Q: What chemical problem does this site on the addiction module toxin RelE pose for a binder?

A: The surface is largely helical and mixes hydrophobic side chains with amides, hydroxyls and charges. A binder has to cover the greasy parts without leaving the polar groups around them short of partners. All structures and binding effects discussed here are computed, and none has been checked by experiment.

Q: The target sequence is: MYEIKAEDTFIQDVNRWSKKIPNLWDEIQAITSYMQETGEIPEEYDPHLLTNEELNYVGYFEFHLFEGKLDLLVIHTKNKNKKVFRLVRLGSHNELFHSDLR

The starting design, a two-helix minibinder of 64 residues, is: MLTNSEQLIKAHGRVAARFEEAIREAKERGDTEKAKTLESYLGGQTDLYEHMLAAVEELEAEEQ

Predicted structure:
Amino acid sequence: MYEIKAEDTFIQDVNRWSKKIPNLWDEIQAITSYMQETGEIPEEYDPHLLTNEELNYVGYFEFHLFEGKLDLLVIHTKNKNKKVFRLVRLGSHNELFHSDLR
Amino acid sequence: MLTNSEQLIKAHGRVAARFEEAIREAKERGDTEKAKTLESYLGGQTDLYEHMLAAVEELEAEEQ
Repeated sequence: MYEIKAEDTFIQDVNRWSKKIPNLWDEIQAITSYMQETGEIPEEYDPHLLTNEELNYVGYFEFHLFEGKLDLLVIHTKNKNKKVFRLVRLGSHNELFHSDLR
Repeated sequence: MLTNSEQLIKAHGRVAARFEEAIREAKERGDTEKAKTLESYLGGQTDLYEHMLAAVEELEAEEQ
């Protein structure tokens, strides 16, 4: 079983976005349950490693919530040895990859 | 209108209900190892939920 740890930044992001998206907490609970049980993220969530060194979060992973139907994604790490997913941020592409440029 | 903490509480309630049903079904068919695995998963989800709820409630208190 994988452990899921949420950073305060992730929770703050969810809190902000849940005011606009009424089933966001349900979606998070569904995907984190799958991640705990399997150690994986479903393909329909388009998981991948972030490799663009000109943007934030190089070396982190991302996946898209709501099967990519919305521009809303999660930034996370995965530690295979300790079996831990760490949720770092949630937001739109513009919010996540351009916020630190200011 | 539901607050963020109320939304989270309800979302966890739905997840817990789904786990409890699956646990009951495993026990009914005598699959005690599956039942223990599911109880561990629910425990992990509950731990995550409790952490997130505490943080959300703290944020709501700061908005007062």

What does Val56→Leu, in the binder's second helix, do?

A: It ranks worse than the start. Valine rests against target Trp25, while leucine also reaches target Ile11 and Asn15. The longer side chain may crowd a space that valine already fits, so touching more residues need not help. The start remains the incumbent, the best design so far, on which each variant is built.

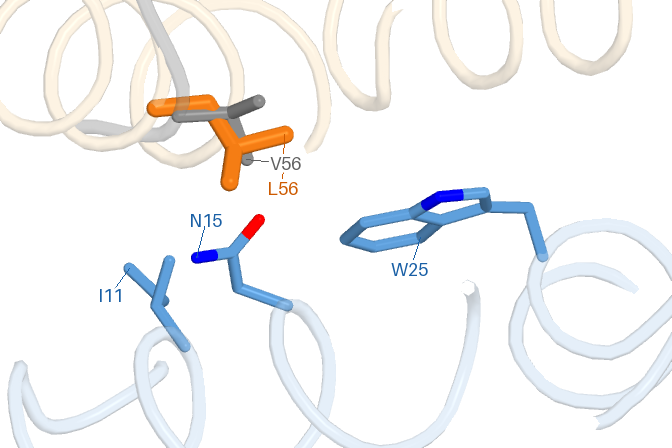
Val56→Leu is shown with the old side chain in gray, the new one in orange, and target Ile11, Asn15 and Trp25 in blue. Each close-up shows one of several predicted models, with close polar atoms joined by dashes; a bond that most other predictions lack is treated as absent in the text.

Q: What about Met52→Ala, one turn earlier in that helix?

A: Predicted affinity is far lower. Methionine lies against target Ala6, Ile11 and Trp25, and with alanine the binder cannot be placed reliably. A long, flexible, nonpolar side chain probably anchors it on this hydrophobic patch in a way a methyl group cannot.

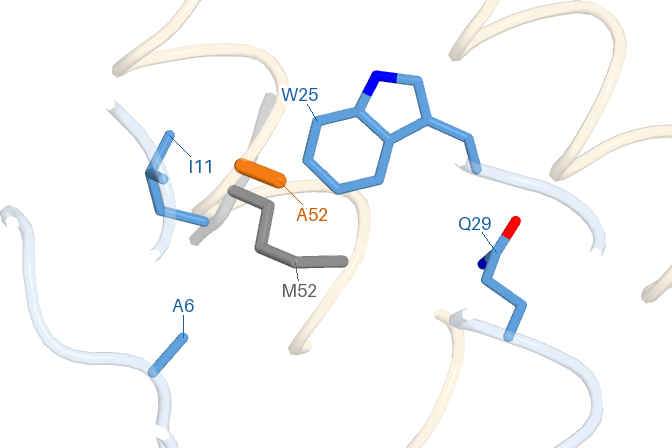
Met52→Ala is shown with target Ala6, Ile11, Trp25 and Gln29.

Q: How does Gln7→Asn fare in the first helix?

A: It is predicted to bind worse. Glutamine grazes target Ser18, Pro22 and Trp25, whereas the shorter amide brushes only Trp25. Nearby, binder Asn4 gains a backbone hydrogen bond to target Trp25 but stops packing against target Asn15. Reach may matter here, though such faint contacts explain little.

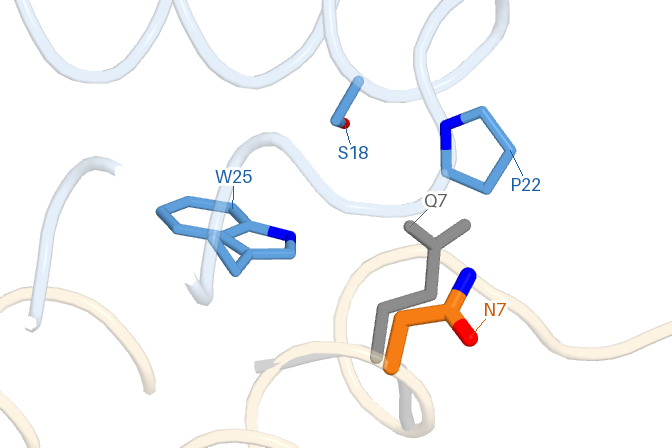
Gln7→Asn appears beside target Ser18, Pro22 and Trp25.

Q: And Gln45→Leu, midway along the second helix?

A: The calculation strongly disfavors it. Glutamine hydrogen-bonds to target Thr32 and Gln36 and lies against Ser33. Leucine keeps no consistent contact, and the binder adopts another pose. The amide's hydrogen bonds, which a hydrocarbon cannot replace, probably help set the binder's position.

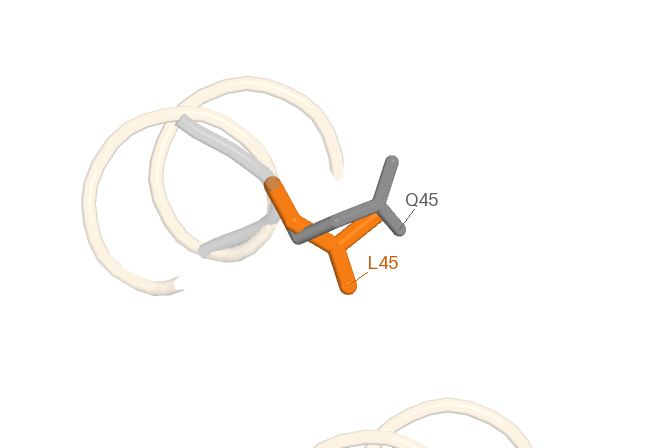
Gln45→Leu is shown with the old binder laid onto the new pose and no target residue close enough to draw.

Q: What happens with Asn4→Pro, near the start of the first helix?

A: This variant ranks better and becomes the incumbent. Asparagine hydrogen-bonds to target Asn15 and Ser18. Proline gives up those bonds, sits against target Asn15 and Lys19, and makes a backbone hydrogen bond to target Trp25. Binder Met1 now meets target Lys19 and Pro22, and binder Gln7 bonds to the backbone of target Ser18. Removing the asparagine may let this end of the helix settle more comfortably.

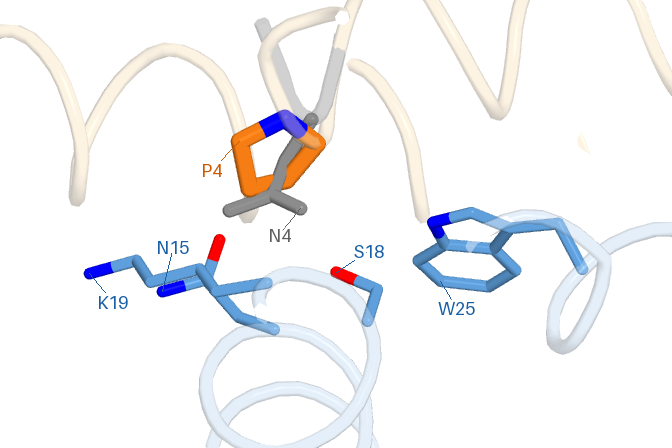
Asn4→Pro is drawn with target Asn15, Ser18, Lys19 and Trp25.

Q: With that proline carried forward, what does Val15→Phe do in the first helix?

A: Predicted affinity is essentially unchanged, so valine stays. Both side chains contact target Gln29. The ring adds target Ser33, and binder His12 gains a hydrogen bond to target Gln29, but these additions bring no clear advantage.

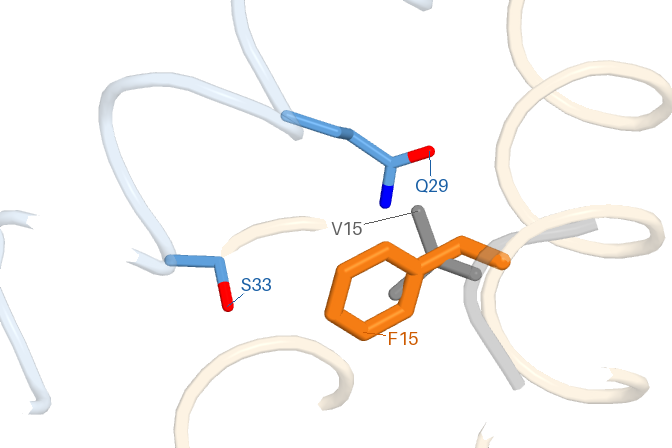
Val15→Phe is shown near target Gln29 and Ser33.

Q: How about Leu59→Ser, toward the end of the second helix?

A: It ranks far worse. Leucine covers target Gln12 and Asn15, while serine only skims Asn15. Binder Met1 and Gln7 also lose their packing against the target. Even polar residues offer carbon surface to lean on, and serine is probably too small and polar to use it.

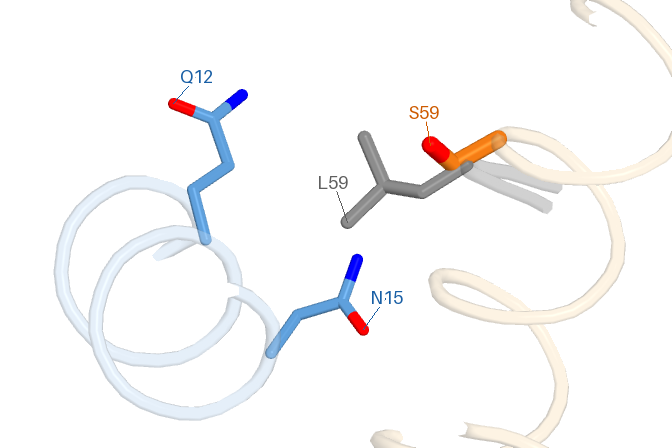
Leu59→Ser appears with target Gln12 and Asn15.

Q: Back at binder position 4, what comes of Pro4→Gly?

A: The two rank about equally, and proline is kept. Glycine makes only glancing contact with target Asn15, Ser18 and Trp25, and packing by binder Met1 and Leu59 is reduced. Since glycine nonetheless matches proline, the earlier gain may owe more to losing asparagine than to the ring or its contacts.

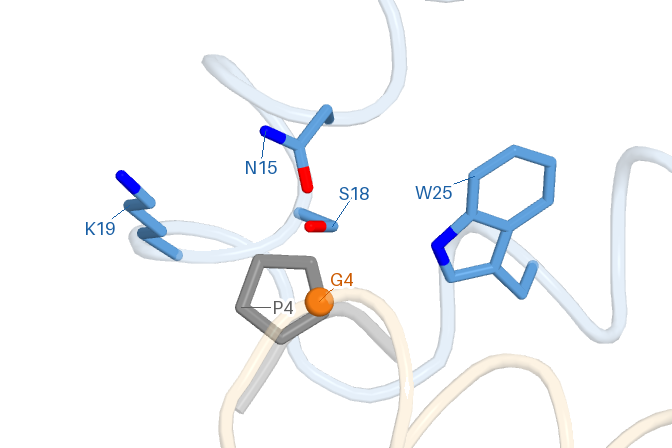
Pro4→Gly is shown among target Asn15, Ser18, Lys19 and Trp25.

Q: What is the prediction for Gln45→Tyr?

A: Binding is predicted to be much worse. The pose changes, and tyrosine finds no lasting partner in place of target Thr32 and Gln36. Its hydroxyl can form hydrogen bonds, but at the tip of a rigid ring it presumably cannot reproduce the amide's geometry.

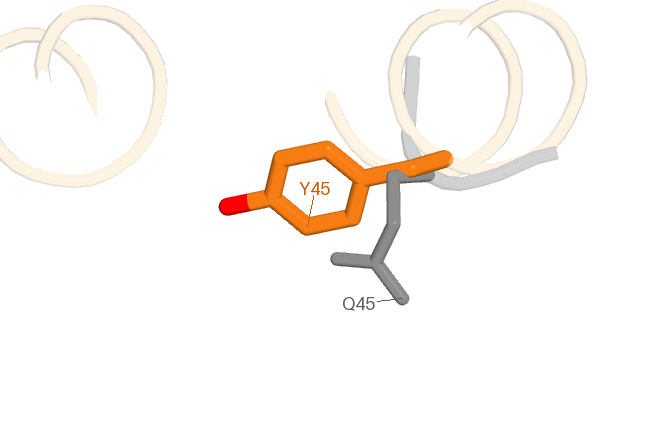
Gln45→Tyr is shown with the old binder overlaid on the new pose and no target residue within drawing range.

Q: And Arg14→Phe, in the first helix?

A: That substitution is computed to be highly unfavorable. Arginine forms a salt bridge with target Asp26. Phenylalanine has no charge to offer, and it ends up against target Glu53 in a different pose. This suggests that the charge pair helps orient the binder.

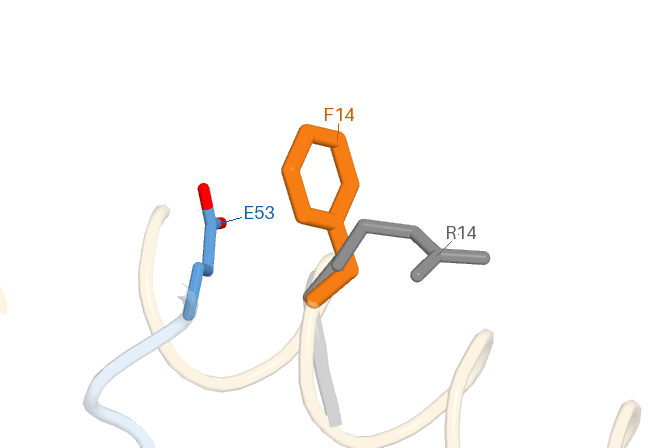
Arg14→Phe appears with target Glu53, the old binder laid onto the new pose.

Q: What does His12→Arg do in the same helix?

A: It lowers predicted affinity sharply. The histidine's backbone hydrogen-bonds to target Gln29, whereas arginine holds no stable contact. Binder Tyr41 and Tyr49 pick up contacts, but binder Gln7 and Ala11 lose packing, and binder Gln45 loses its bond to target Thr32. The long, charged side chain seems to unsettle the interface well beyond its own position.

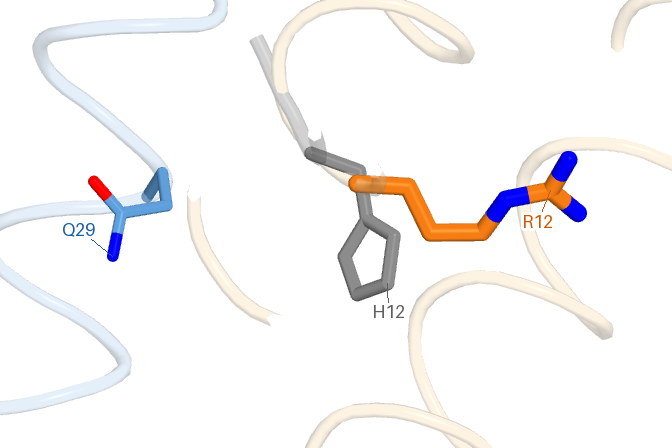
His12→Arg is drawn beside target Gln29.

Q: How does Tyr41→Val, in the second helix, compare?

A: The calculation favors it, making it the new incumbent. Tyrosine touches target Met1 and Glu37, and the smaller valine keeps both while adding Ser33 and Gln36. Binder Phe19 now reaches target Ser33, and target Glu37 gains a salt bridge from binder Lys34 and packing from binder Thr37. Binder His12 and Leu48 lose contacts with target Gln29 and Thr32, respectively. Less bulk probably lets this end of the binder approach more closely.

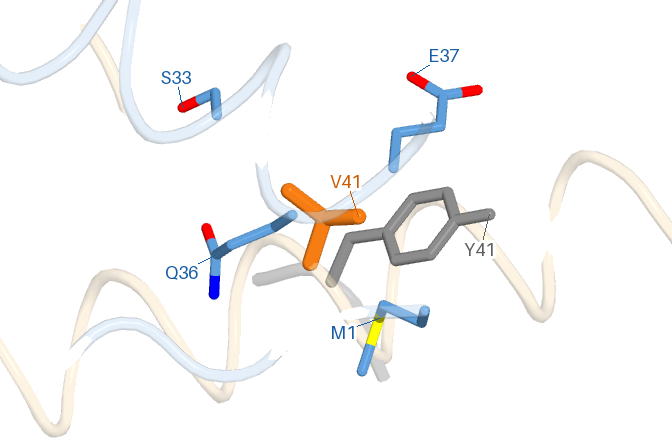
Tyr41→Val is shown with target Met1, Ser33, Gln36 and Glu37.

Q: What about Val41→Trp at that same position?

A: It ranks worse, so valine remains. Like tyrosine, tryptophan contacts only target Met1 and Glu37. The new contacts of binder Phe19, Lys34 and Thr37 disappear, although binder Gly44 and Leu48 gain others. Both large rings plausibly act as spacers that hold the surfaces apart.

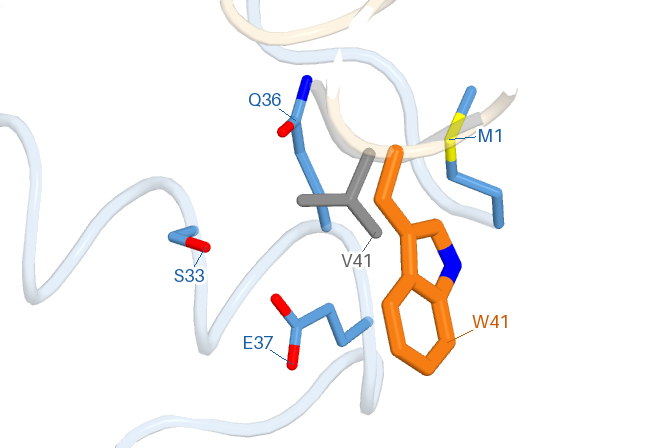
Val41→Trp appears among target Met1, Ser33, Gln36 and Glu37.

Q: What does Val15→Phe do on the incumbent carrying Asn4→Pro/Tyr41→Val?

A: Here it is predicted to bind better, and it is carried forward. Valine now scarcely reaches target Gln29 and Ser33, while phenylalanine rests on both. Binder His12 hydrogen-bonds to target Gln29, and binder Pro4 and Gln7 gain packing. In exchange, binder Pro4 and His51 lose hydrogen bonds, and binder Phe19 leaves target Ser33. The same substitution is neutral alongside Tyr41, so its value depends on binder position 41, perhaps because valine there changes the gap the ring has to fill.

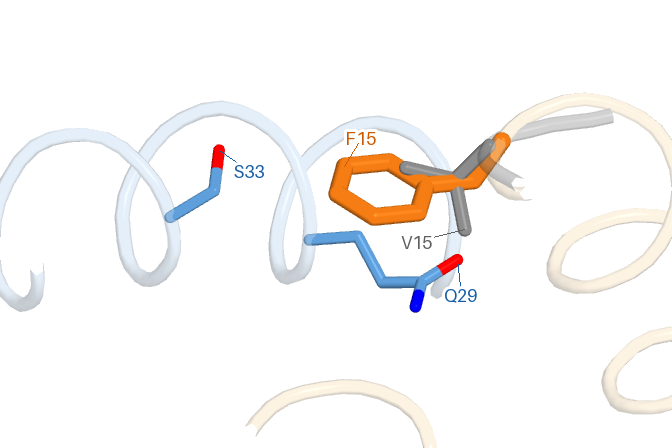
Val15→Phe is drawn with target Gln29 and Ser33.

Q: And Ser40→Ala, in the second helix?

A: The ranking hardly moves, and serine stays. Either residue lies against target Met1, so the hydroxyl appears to add little.

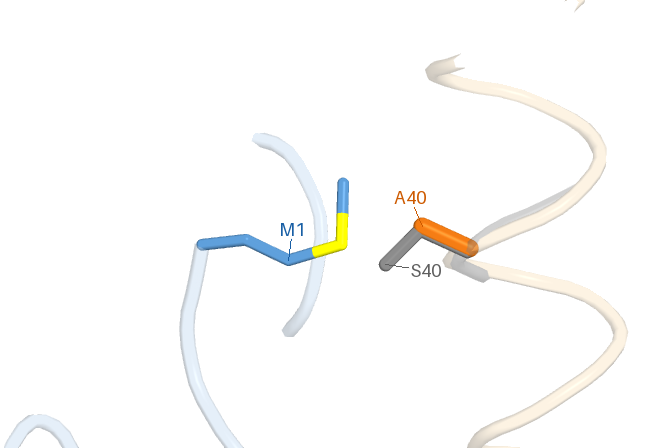
Ser40→Ala is shown next to target Met1.

Q: What of Met1→Gln, at the binder's amino terminus?

A: It is computed to be neutral, leaving the incumbent in place. Methionine only brushes target Lys19, and glutamine makes no persistent contact. This loop position seems to contribute little.

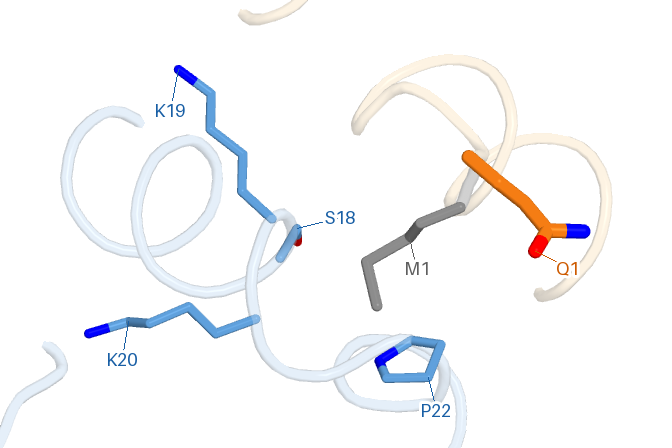
Met1→Gln appears with target Ser18, Lys19, Lys20 and Pro22.

Q: How does Lys34→Arg fare, early in the second helix?

A: Predicted affinity is about the same, so lysine is retained. Both form a salt bridge with target Glu37, which suggests that either positive group serves.

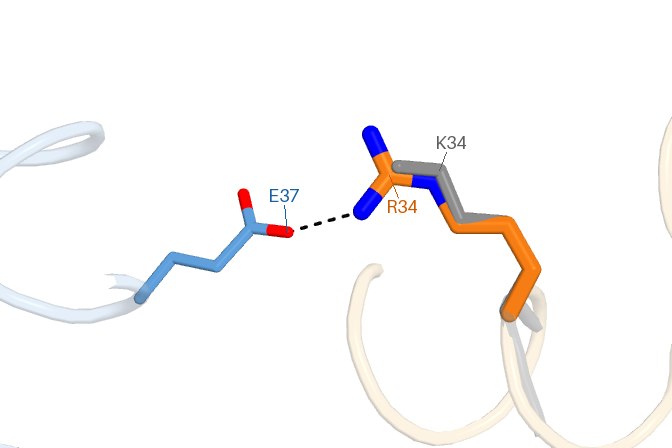
Lys34→Arg is drawn beside target Glu37.

Q: What happens with Gln45→Ile?

A: It ranks far worse. In the incumbent, glutamine hydrogen-bonds to target Gln29, Thr32 and Gln36. Isoleucine touches target Thr32 and Ser33 but makes none of those bonds, and binder Pro4, Gln7 and Leu48 lose some packing. Together with leucine and tyrosine, it points to a need for a well-placed amide here.

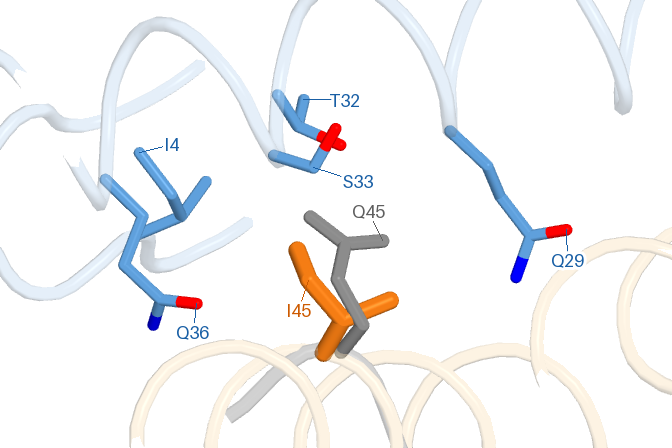
Gln45→Ile is shown with target Ile4, Gln29, Thr32, Ser33 and Gln36.

Q: Which design ranks best overall?

A: The variant with Asn4→Pro/Val15→Phe/Tyr41→Val, which ranks far better than the start and has a confidently modeled interface. Its sequence is: MLTPSEQLIKAHGRFAARFEEAIREAKERGDTEKAKTLESVLGGQTDLYEHMLAAVEELEAEEQ

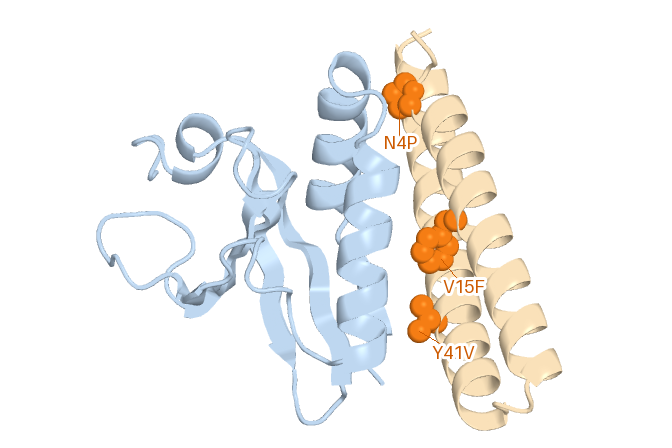
The whole final complex is shown with the target in pale blue, the binder in pale orange, and the side chains that differ from the start as orange spheres.

Q: What, then, does this target want from a binder?

A: The predictions favor a hydrophobic center flanked by well-placed polar groups. Binder Met52 supplies a long nonpolar side chain to target Phe10, Ile11, Val14 and Trp25, with binder Leu8 and Leu48 also on that tryptophan. Binder Leu59 covers target Gln12 and Asn15. On the polar side, the calculation favors the amide of binder Gln45 among target Gln29, Thr32 and Gln36, the charge of binder Arg14 opposite target Asp26, and histidine over arginine at binder position 12.

Preferred size varies along the binder. Valine ranks above the large aromatics at 41 and above leucine at 56, glutamine ranks above asparagine at 7, and phenylalanine is favored at 15 once 41 is valine. Position 4 takes proline or glycine in place of asparagine, 34 takes lysine or arginine, and 1 and 40 tolerate the substitutions tried.

The predictions argue against shrinking the nonpolar side chains at binder positions 52 and 59, replacing the polar ones at 14 and 45 with hydrophobic or aromatic groups, and adding bulk at 41 or 56.